User: The target is a bacterial DUF4154 domain-containing protein: MTQRVFFFLLTLFSLLGAKEYDTIVMNIEAKLFPKIAILEENIAHNPSPYLNIIIVYKEPDYDAARNFKQKIESTYPDKIGKKKVIVSLTKFESLQIANMDALLVLSHELNELEMIALWANKNKIVTFTYEPAFLEYGFIASIYIGKTTKPYLNSQTIKKYNFVFDSYLLQLSKFKE

The starting antibody Fv, numbered sequentially along each chain, is: VH: EVQLEQSGAELMKPGASVKISCKATGYTFTNYNIEWIKQRPGHSLEWIGEIIISDGEAYYNEKVKGKVTFTADASSNTAYMQLSSLTSEDSAVYYCARPDLSSSYWGQGTTLTVSS VL: DIELTQSPATLSVTPGDSVSLSCRASQSILSFLHWYQQKSHESPRLLIKYAKFLESGIPSRFSGSGSGTDFTLSINSVETEDFGVYFCQQDGPRPYTFGGGTKLDIK

Modelled complex:
């Protein structure tokens, strides 16, 4: 095996192994995602005093999931609007409907991504992905980084499952077609 | 490890009422819903309805309106289905189930026989 | 209510044959269609969820496809343990509904 082939194979396995999380992107998402969630009609008009955000992860991403939770909690130590932010971590095998307004999906296997999106959308759960490319699986929101940072919204999923967001959010957003 | 254990077979007379239990073990009972399904001999499965354990809200198939009541007891991790004003059309096997994204679990079934 | 129509009603095969079972919905249910197997005197067993995703512990000879109104369960190289009745079930809009079943018999 030549040194070039060996180095290429190592790089490929690194890309397939663990997701690398950019701290700046994670900080922006931790500030942005709770704001997007409370601008969805069902969450906004729910009289519950809580915004329940679940982070679902695979084992290699546990430290990133914990860090994401801590960043959301430090950004919203009390309330956002009228709601206290509650963040919980779960594995795919332990996902449940109870006490979930929004779901933050970290790195997952491709088959699990599609099932999570179908399940969450049916149950009117607002979904977020760290990786904007995961919106292809039917998730609702991520981040767009261009000249400015914008919410990145999946217009097809929003329409198909009748999610309704505040018009101010829609005006500020980039849309995935 | 997840199990739904149902109460035993029932032999009932027309006009009576019966209460079928479904005891859950191996998971946090209040985090999941319980569905109830009817199967008459030689027939397909019929969804009776579901109960949202966390708040006690129940959804019933219109076909069982006034016949069926769902309840749950979080202290005993047990869901219940009560059938009233029994007729021979109620003779069936009744299942409880916990549907879920990652897995689906079914009770062993409870056979109800209604005869005069 | 969403009506699920399964065909054929009965299918007689020899172990080793490959088969396809059909389920048709009266209106679109997107991908909210699940497949169950039921053997005599047993509870139904989930095989396929969301039209195409294999349940944990189910042999890879089972597969599902379709979306909208037309769905297929395929069994590649039927084994003697596969005989029984197969039901499709939708959990899109309430009330949730089941198909009439396809009985898979040994020839």
């Amino acid at each position: 095996m030549t040194q070039r082939v060996f180095f290429f194979l190592l790089t490929l396995f690194s890309l397939l192994g663990a997701k690398e999380y950019d701290t700046i992107v994670m900080n922006i998402e931790a500030k942005l995602f709770p704001k997007i969630a409370i601008l969805e009609e069902n969450i906004a008009h729910n009289p519950s005093p809580y915004l329940n955000i679940i982070i679902v992860y695979k084992e290699p991403d546990y430290d990133a999931a914990r860090n994401f939770k801590q960043k959301i909690e430090s950004t919203y130590p009390d309330k956002i609007g009228k709601k206290k932010v509650i963040v919980s971590l779960t594995k795919f095998e332990s996902l449940q409907i109870a006490n979930m307004d929004a779901l933050l999906v970290l790195s997952h296997e491709l088959n699990e991504l599609e099932m999570i999106a179908l399940w969450a959308n049916k149950n009117k759960i607002v979904t977020f992905t760290y990786e904007p490319a995961f919106l292809e699986y039917g998730f609702i929101a991520s981040i767009y980084i261009g000249k400015t940072t914008k919410p990145y919204l999946n217009s097809q999923t929003i329409k198909k499952y009748n999610f309704v967001f505040d018009s101010y959010l829609l005006q500020l957003s980039k849309f995935k077609e | 490890e997840v199990q739904l254990e149902q109460s035993g077979a029932e032999l009932m007379k027309p006009g009576a009422s019966v209460k079928i239990s479904c005891k859950a073990t191996g998971y946090t009972f209040t985090n999941y819903n319980i569905e109830w399904i009817k199967q008459r001999p030689g027939h397909s499965l019929e969804w009776i309805g579901e109960i949202i354990i966390s708040d006690g809200e129940a959804y019933y198939n219109e076909k069982v309106k006034g016949k069926v009541t769902f309840t749950a007891d979080a202290s005993s991790n047990t869901a219940y289905m009560q059938l009233s004003s029994l007729t021979s059309e109620d003779s069936a096997v009744y299942y409880c189930a916990r549907p879920d994204l990652s897995s689906s679990y079914w009770g062993q079934g409870t056979t109800l026989t209604v005869s005069s | 209510d969403i009506e699920l129509t399964q065909s054929p009603a009965t299918l007689s095969v020899t172990p080793g044959d490959s088969v396809s079972l059909s389920c048709r919905a009266s209106q679109s249910i997107l991908s909210f269609l699940h497949w169950y197997q039921q053997k005599s005197h047993e509870s139904p067993r989930l095989l396929i969820k969301y039209a195409k995703f294999l349940e944990s512990g189910i042999p890879s000879r089972f597969s599902g496809s379709g979306s909208g109104t037309d769905f297929t369960l395929s069994i590649n190289s039927v084994e003697t343990e596969d005989f029984g009745v197969y039901f499709c079930q939708q959990d899109g809009p309430r009330p949730y509904t089941f198909g009439g079943g396809t009985k898979l018999d040994i020839k």

Advisor: Every structure and outcome here comes from computation, not from measurement.

User: True or false: VH L101->V changes binding very little.

Advisor: False; predicted binding improves. In CDR-H3, leucine rests against the target's hydrophobic F92, M115, I116 and W119. Valine keeps these and adds L95. VH N31 and VH Y32 gain hydrogen bonds to the target backbone at I97 and L95, while VH S102 loses target E93 and VL K49 loses target M115. The shorter side chain may let CDR-H1 settle closer. This mutant becomes the baseline.

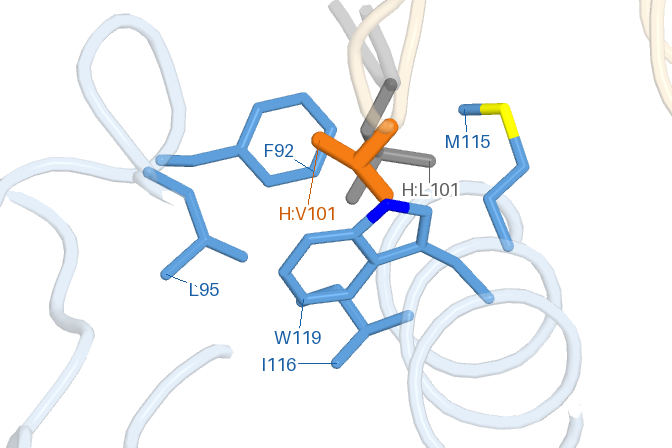
VH L101->V, with the old side chain gray, the new one orange, and target F92, L95, M115, I116 and W119 blue. In every panel, a dashed line is a polar contact in that particular model; the description keeps to bonds found in a majority of the models.

User: Could VL K52->E + VL G92->P weaken the interaction?

Advisor: Yes, it is predicted to weaken it greatly. Reversing the CDR-L2 charge removes a salt bridge to target E114. The binder adopts a different pose, with the CDR-L3 proline against target M115, L118 and W119, whereas glycine only grazed K122. Either substitution could be responsible.

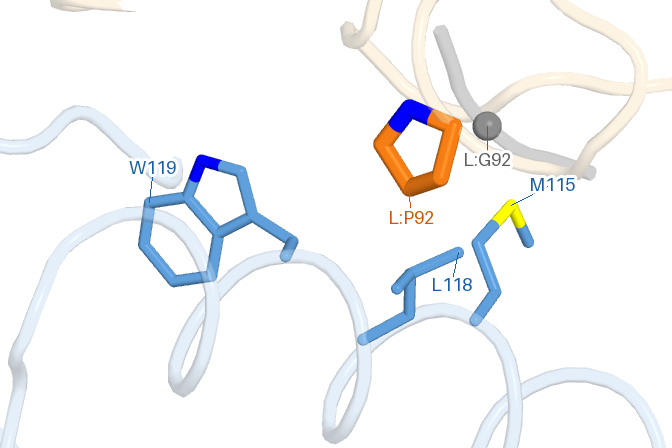
VL G92->P by target M115, L118 and W119, with the old binder laid onto the new pose.

User: Does VL F32->G + VL Y50->A tend to improve or spoil binding?

Advisor: It spoils predicted binding badly. VL F32 covers target L118, K122 and Y161, and VL Y50 covers M115, L118 and W119. The mutant has no reliable placement, plausibly because removing both rings strips away much of the packing against this helical surface.

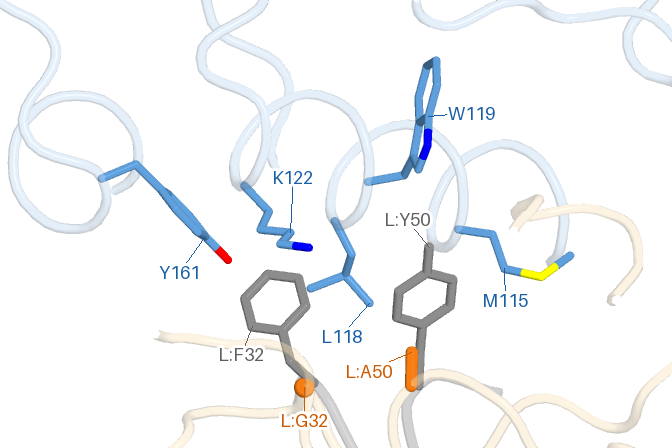
VL F32->G + VL Y50->A laid onto the earlier pose, by target M115, L118, W119, K122 and Y161.

User: Does VL F32->P + VL Y50->F impair binding?

Advisor: Yes, modelled binding is severely impaired, and the pose is again uncertain. VL position 50 stays aromatic, but proline removes the ring facing target L118, K122 and Y161 and may distort CDR-L1. The lost tyrosine hydroxyl could also contribute.

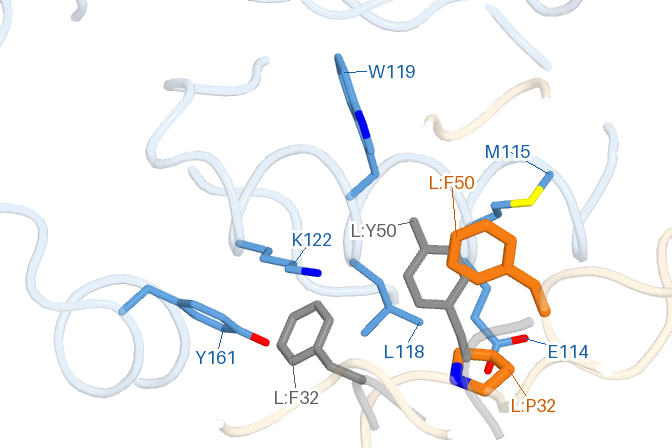
VL F32->P + VL Y50->F near target M115, L118, K122 and Y161.

User: Is the effect of VH V101->T + VH S102->T + VL F32->M on affinity positive, negative, or null?

Advisor: Strongly negative in the prediction, with no dependable pose to inspect. Threonine brings a hydroxyl to where VH V101 meets the target's hydrophobic patch, and methionine lacks the flat ring of VL F32. Both are plausible costs; the change beside target F92 at VH position 102 is not isolated either.

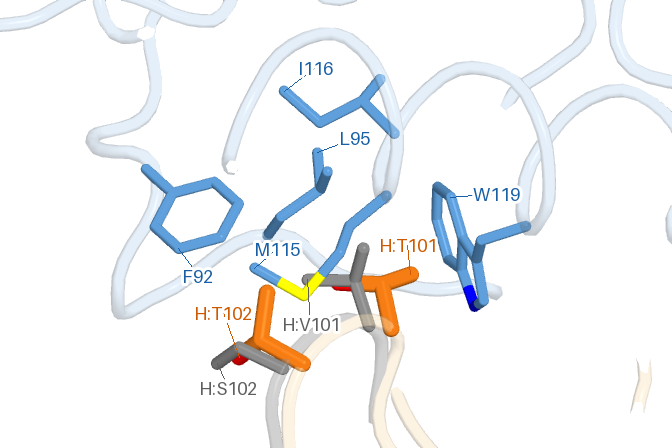
VH V101->T + VH S102->T laid onto the earlier pose, by target F92, L95, M115, I116 and W119.

User: Would VH Y32->P make the binder better?

Advisor: Probably not; it is predicted to be far worse. This CDR-H1 tyrosine hydrogen-bonds to the backbone of target S94 and L95 and lies against L95 and Q96. Proline holds none of these, the pose shifts, and VH N31 loses Q96, I97 and A98. The tyrosine appears to anchor its whole loop.

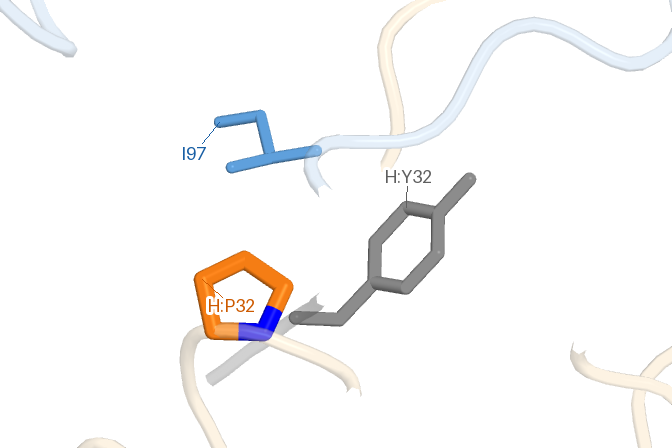
VH Y32->P near target I97, with the old binder laid onto the new pose.

User: True or false: VH Y32->F + VH S102->F + VL Y96->Q changes binding very little.

Advisor: False; computed binding deteriorates. VH F102 reaches beyond target F92 to E112, M115 and I116. However, VH F32 lacks the hydroxyl for bonding to the target backbone, VH N31 loses its backbone bonds too, and VL Q96 gives up the hydrogen bond and packing with target K122. These losses seem to outweigh the added contact.

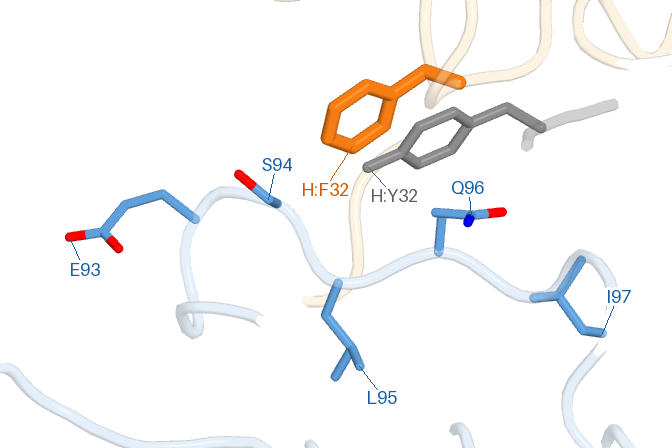
VH Y32->F beside target E93 through I97.

User: Could VL D91->E + VL Y96->F weaken the interaction?

Advisor: Yes, a large loss is expected. Both CDR-L3 residues hold target K122, aspartate through a salt bridge and backbone hydrogen bond, tyrosine through a hydrogen bond and packing. Lengthening the acid and deleting the hydroxyl may disrupt that arrangement, though the mutant cannot be placed with confidence.

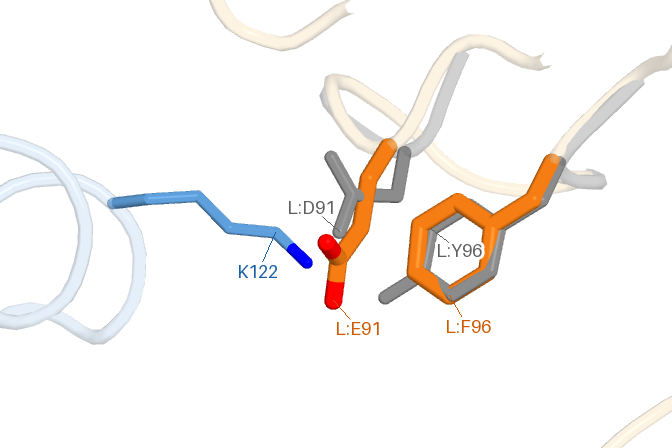
VL D91->E + VL Y96->F laid onto the earlier pose, by target K122.

User: Does VH S102->F + VL F32->Y tend to improve or spoil binding?

Advisor: It improves predicted binding. Serine touches only target F92, while phenylalanine also covers E112, M115 and I116, although VH V101 loses F92. VL Y32 keeps the ring's packing and adds hydrogen bonds to target Y161 and the L118 backbone. Either or both may help, and both enter the baseline.

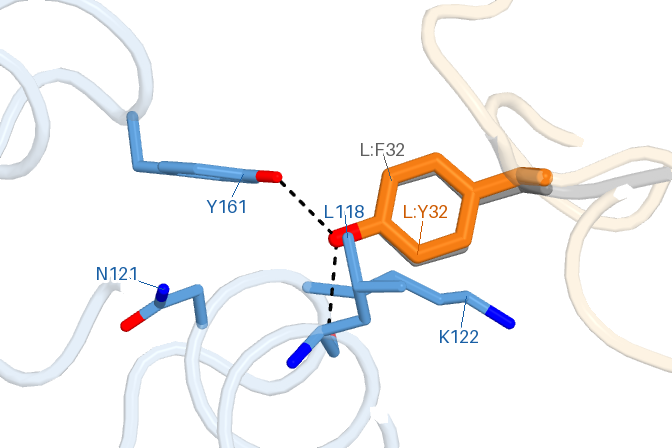
VL F32->Y among target L118, N121, K122 and Y161.

User: Does VH F102->Y + VL Y32->N + VL F53->W impair binding?

Advisor: Yes, predicted binding falls sharply, leaving no trustworthy pose. Asparagine removes the ring lying against target L118, K122 and Y161. The other substitutions enlarge rings that already meet target M115 and might crowd it, but their effects cannot be separated.

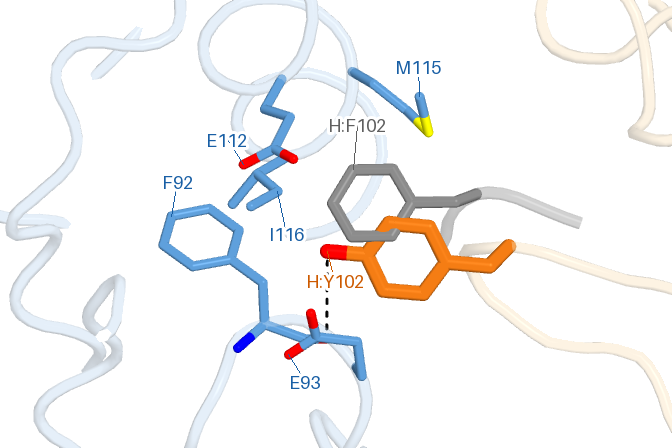
VH F102->Y near target F92, E93, E112, M115 and I116.

User: Is the effect of VH N31->G + VH S54->D + VH V101->M on affinity positive, negative, or null?

Advisor: Negative, as modelled. Glycine loses target Q96 and the bond to A98, while the CDR-H2 aspartate makes fuller contact with A98. Methionine keeps valine's partners, yet VH Y32 loses its S94 bond and L95 packing, and VH F102 loses I116. The longer side chain may push its neighbours away.

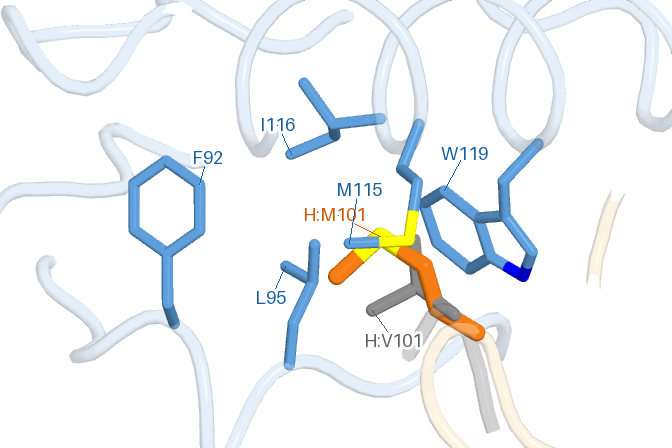
VH V101->M among target F92, L95, M115, I116 and W119.

User: Would VH N31->G alone make the binder better?

Advisor: Probably not; the prediction is about the same, so the baseline stays. Contact with target Q96 disappears, but the bonds to I97 and A98 run from backbone to backbone and survive. This suggests that the previous loss involves VH S54->D or VH V101->M.

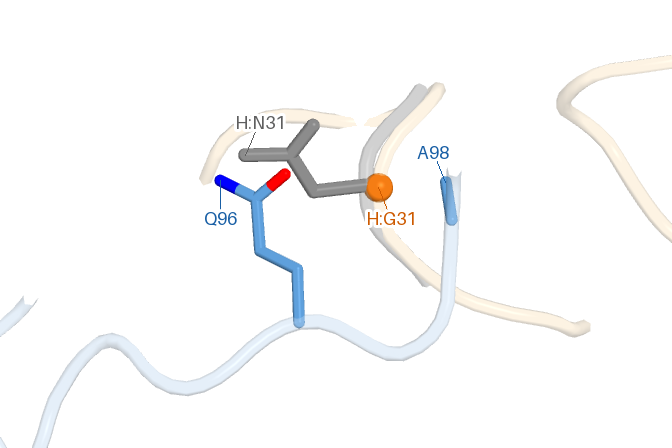
VH N31->G beside target Q96 and A98.

User: True or false: VH D55->T + VL L30->D + VL S31->L changes binding very little.

Advisor: False; computed binding improves. In CDR-L1, aspartate trades leucine's packing against target K160 and Y161 for a salt bridge to K160. VL L31 meets target L118 as serine did, but offers more hydrophobic surface. VH position 55 has no lasting contact before or after. No substitution earns sole credit, and all three join the baseline.

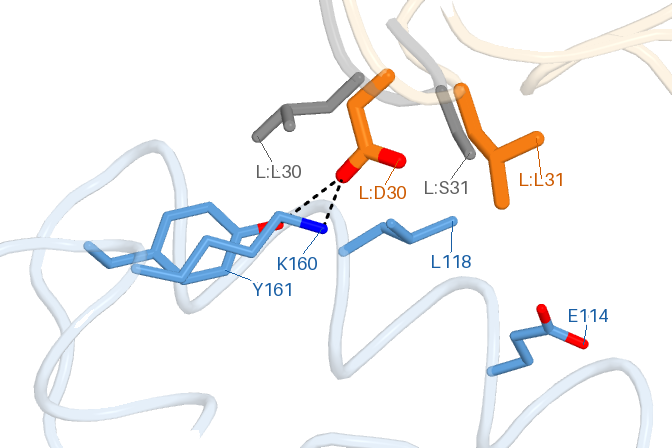
VL L30->D + VL S31->L near target E114, L118, K160 and Y161.

User: Could VH N31->G + VL D30->G + VL G92->N weaken the interaction?

Advisor: Unlikely; it is predicted to stay similar, and the baseline is kept. VH G31 retains the backbone bonds, the salt bridge to target K160 vanishes, and VL N92 leans on K122. Either that bridge matters little or the new contact compensates.

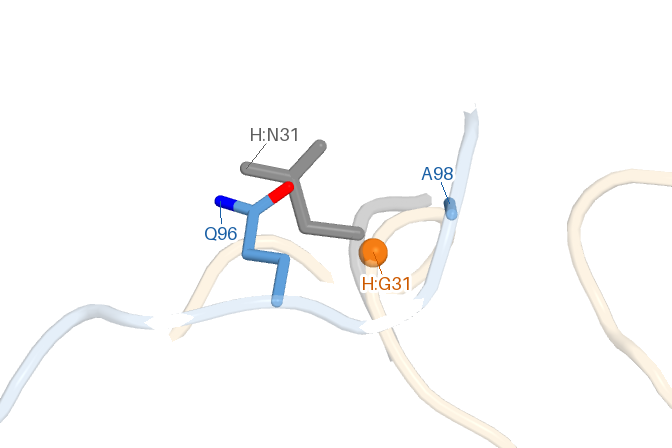
VH N31->G with target Q96 and A98.

User: Does VH Y32->V + VL Y96->D tend to improve or spoil binding?

Advisor: It is expected to spoil it. Valine only brushes target Q96, and the CDR-H1 hydrogen bonds to the target loop disappear. Aspartate, despite its complementary charge, fails to keep tyrosine's contact with target K122, perhaps because it is too short.

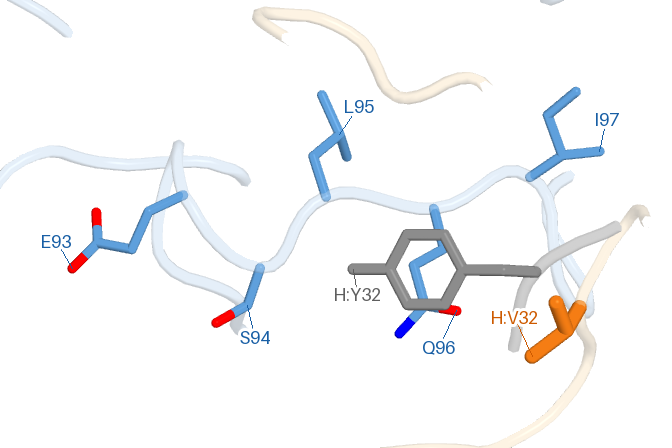
VH Y32->V beside target E93 through I97.

User: Does VH V101->T + VH F102->L + VL F53->L impair binding?

Advisor: Yes, modelled binding is heavily impaired. Threonine keeps target W119 but loses L95 and I116. VH L102 loses E112 and I116 while gaining E93, and VL L53 loses E114. Thinner packing against the helix is the likely cost, despite a new hydrogen bond from VH N31 to target N99.

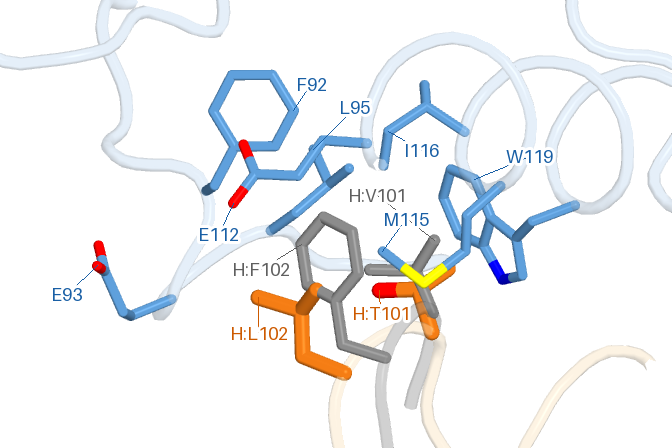
VH V101->T + VH F102->L near target F92, L95, M115, I116 and W119.

User: Is the effect of VH V101->N + VL D30->F + VL Y32->F on affinity positive, negative, or null?

Advisor: Strongly negative, by prediction. Asparagine hydrogen-bonds to target W119 but abandons L95 and I116. VL F30 replaces the salt bridge with packing against target L118 and K160, and VL F32 loses tyrosine's hydrogen bonds. A polar residue in the hydrophobic patch is a plausible cause, though not isolated.

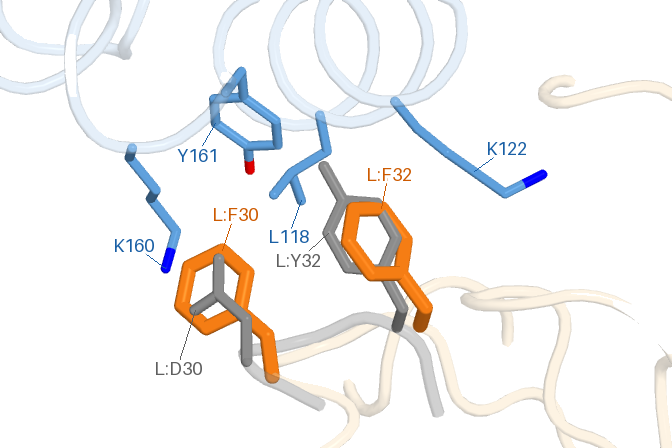
VL D30->F + VL Y32->F near target L118, K122, K160 and Y161.

User: Which design is best overall?

Advisor: The one carrying VH D55->T + VH L101->V + VH S102->F + VL L30->D + VL S31->L + VL F32->Y, which has a confidently modelled interface and is predicted to be far better than the start: VH: EVQLEQSGAELMKPGASVKISCKATGYTFTNYNIEWIKQRPGHSLEWIGEIIISTGEAYYNEKVKGKVTFTADASSNTAYMQLSSLTSEDSAVYYCARPDVFSSYWGQGTTLTVSS VL: DIELTQSPATLSVTPGDSVSLSCRASQSIDLYLHWYQQKSHESPRLLIKYAKFLESGIPSRFSGSGSGTDFTLSINSVETEDFGVYFCQQDGPRPYTFGGGTKLDIK

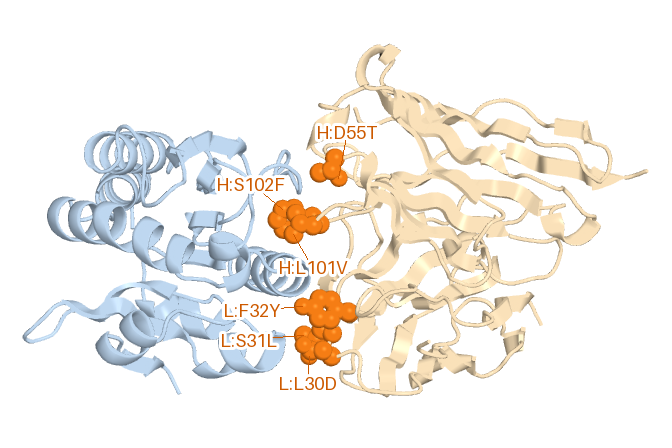
The final complex, with the target pale blue, the binder pale orange and the changed side chains as orange spheres.

User: What does this target want from a binder?

Advisor: The predictions favor compact, nonpolar valine at VH 101 and phenylalanine at VH 102, covering the target patch of F92, L95, M115, I116 and W119. They favor tyrosines that both pack and hydrogen-bond: VH Y32 at the target's S94 to Q96 loop, VL Y32 at L118 and Y161, and VL Y96, alongside VL D91, at K122. The best design also keeps aromatic VL Y50 and VL F53 on the helix, and positive VL K52 opposite target E114.

VH 31 tolerates glycine, and the acid at VL 30 may be dispensable. The predictions disfavor polar or longer residues at VH 101, loss of the interface rings or their bonding hydroxyls, and charge reversal at VL 52, although most of that evidence comes from combined substitutions.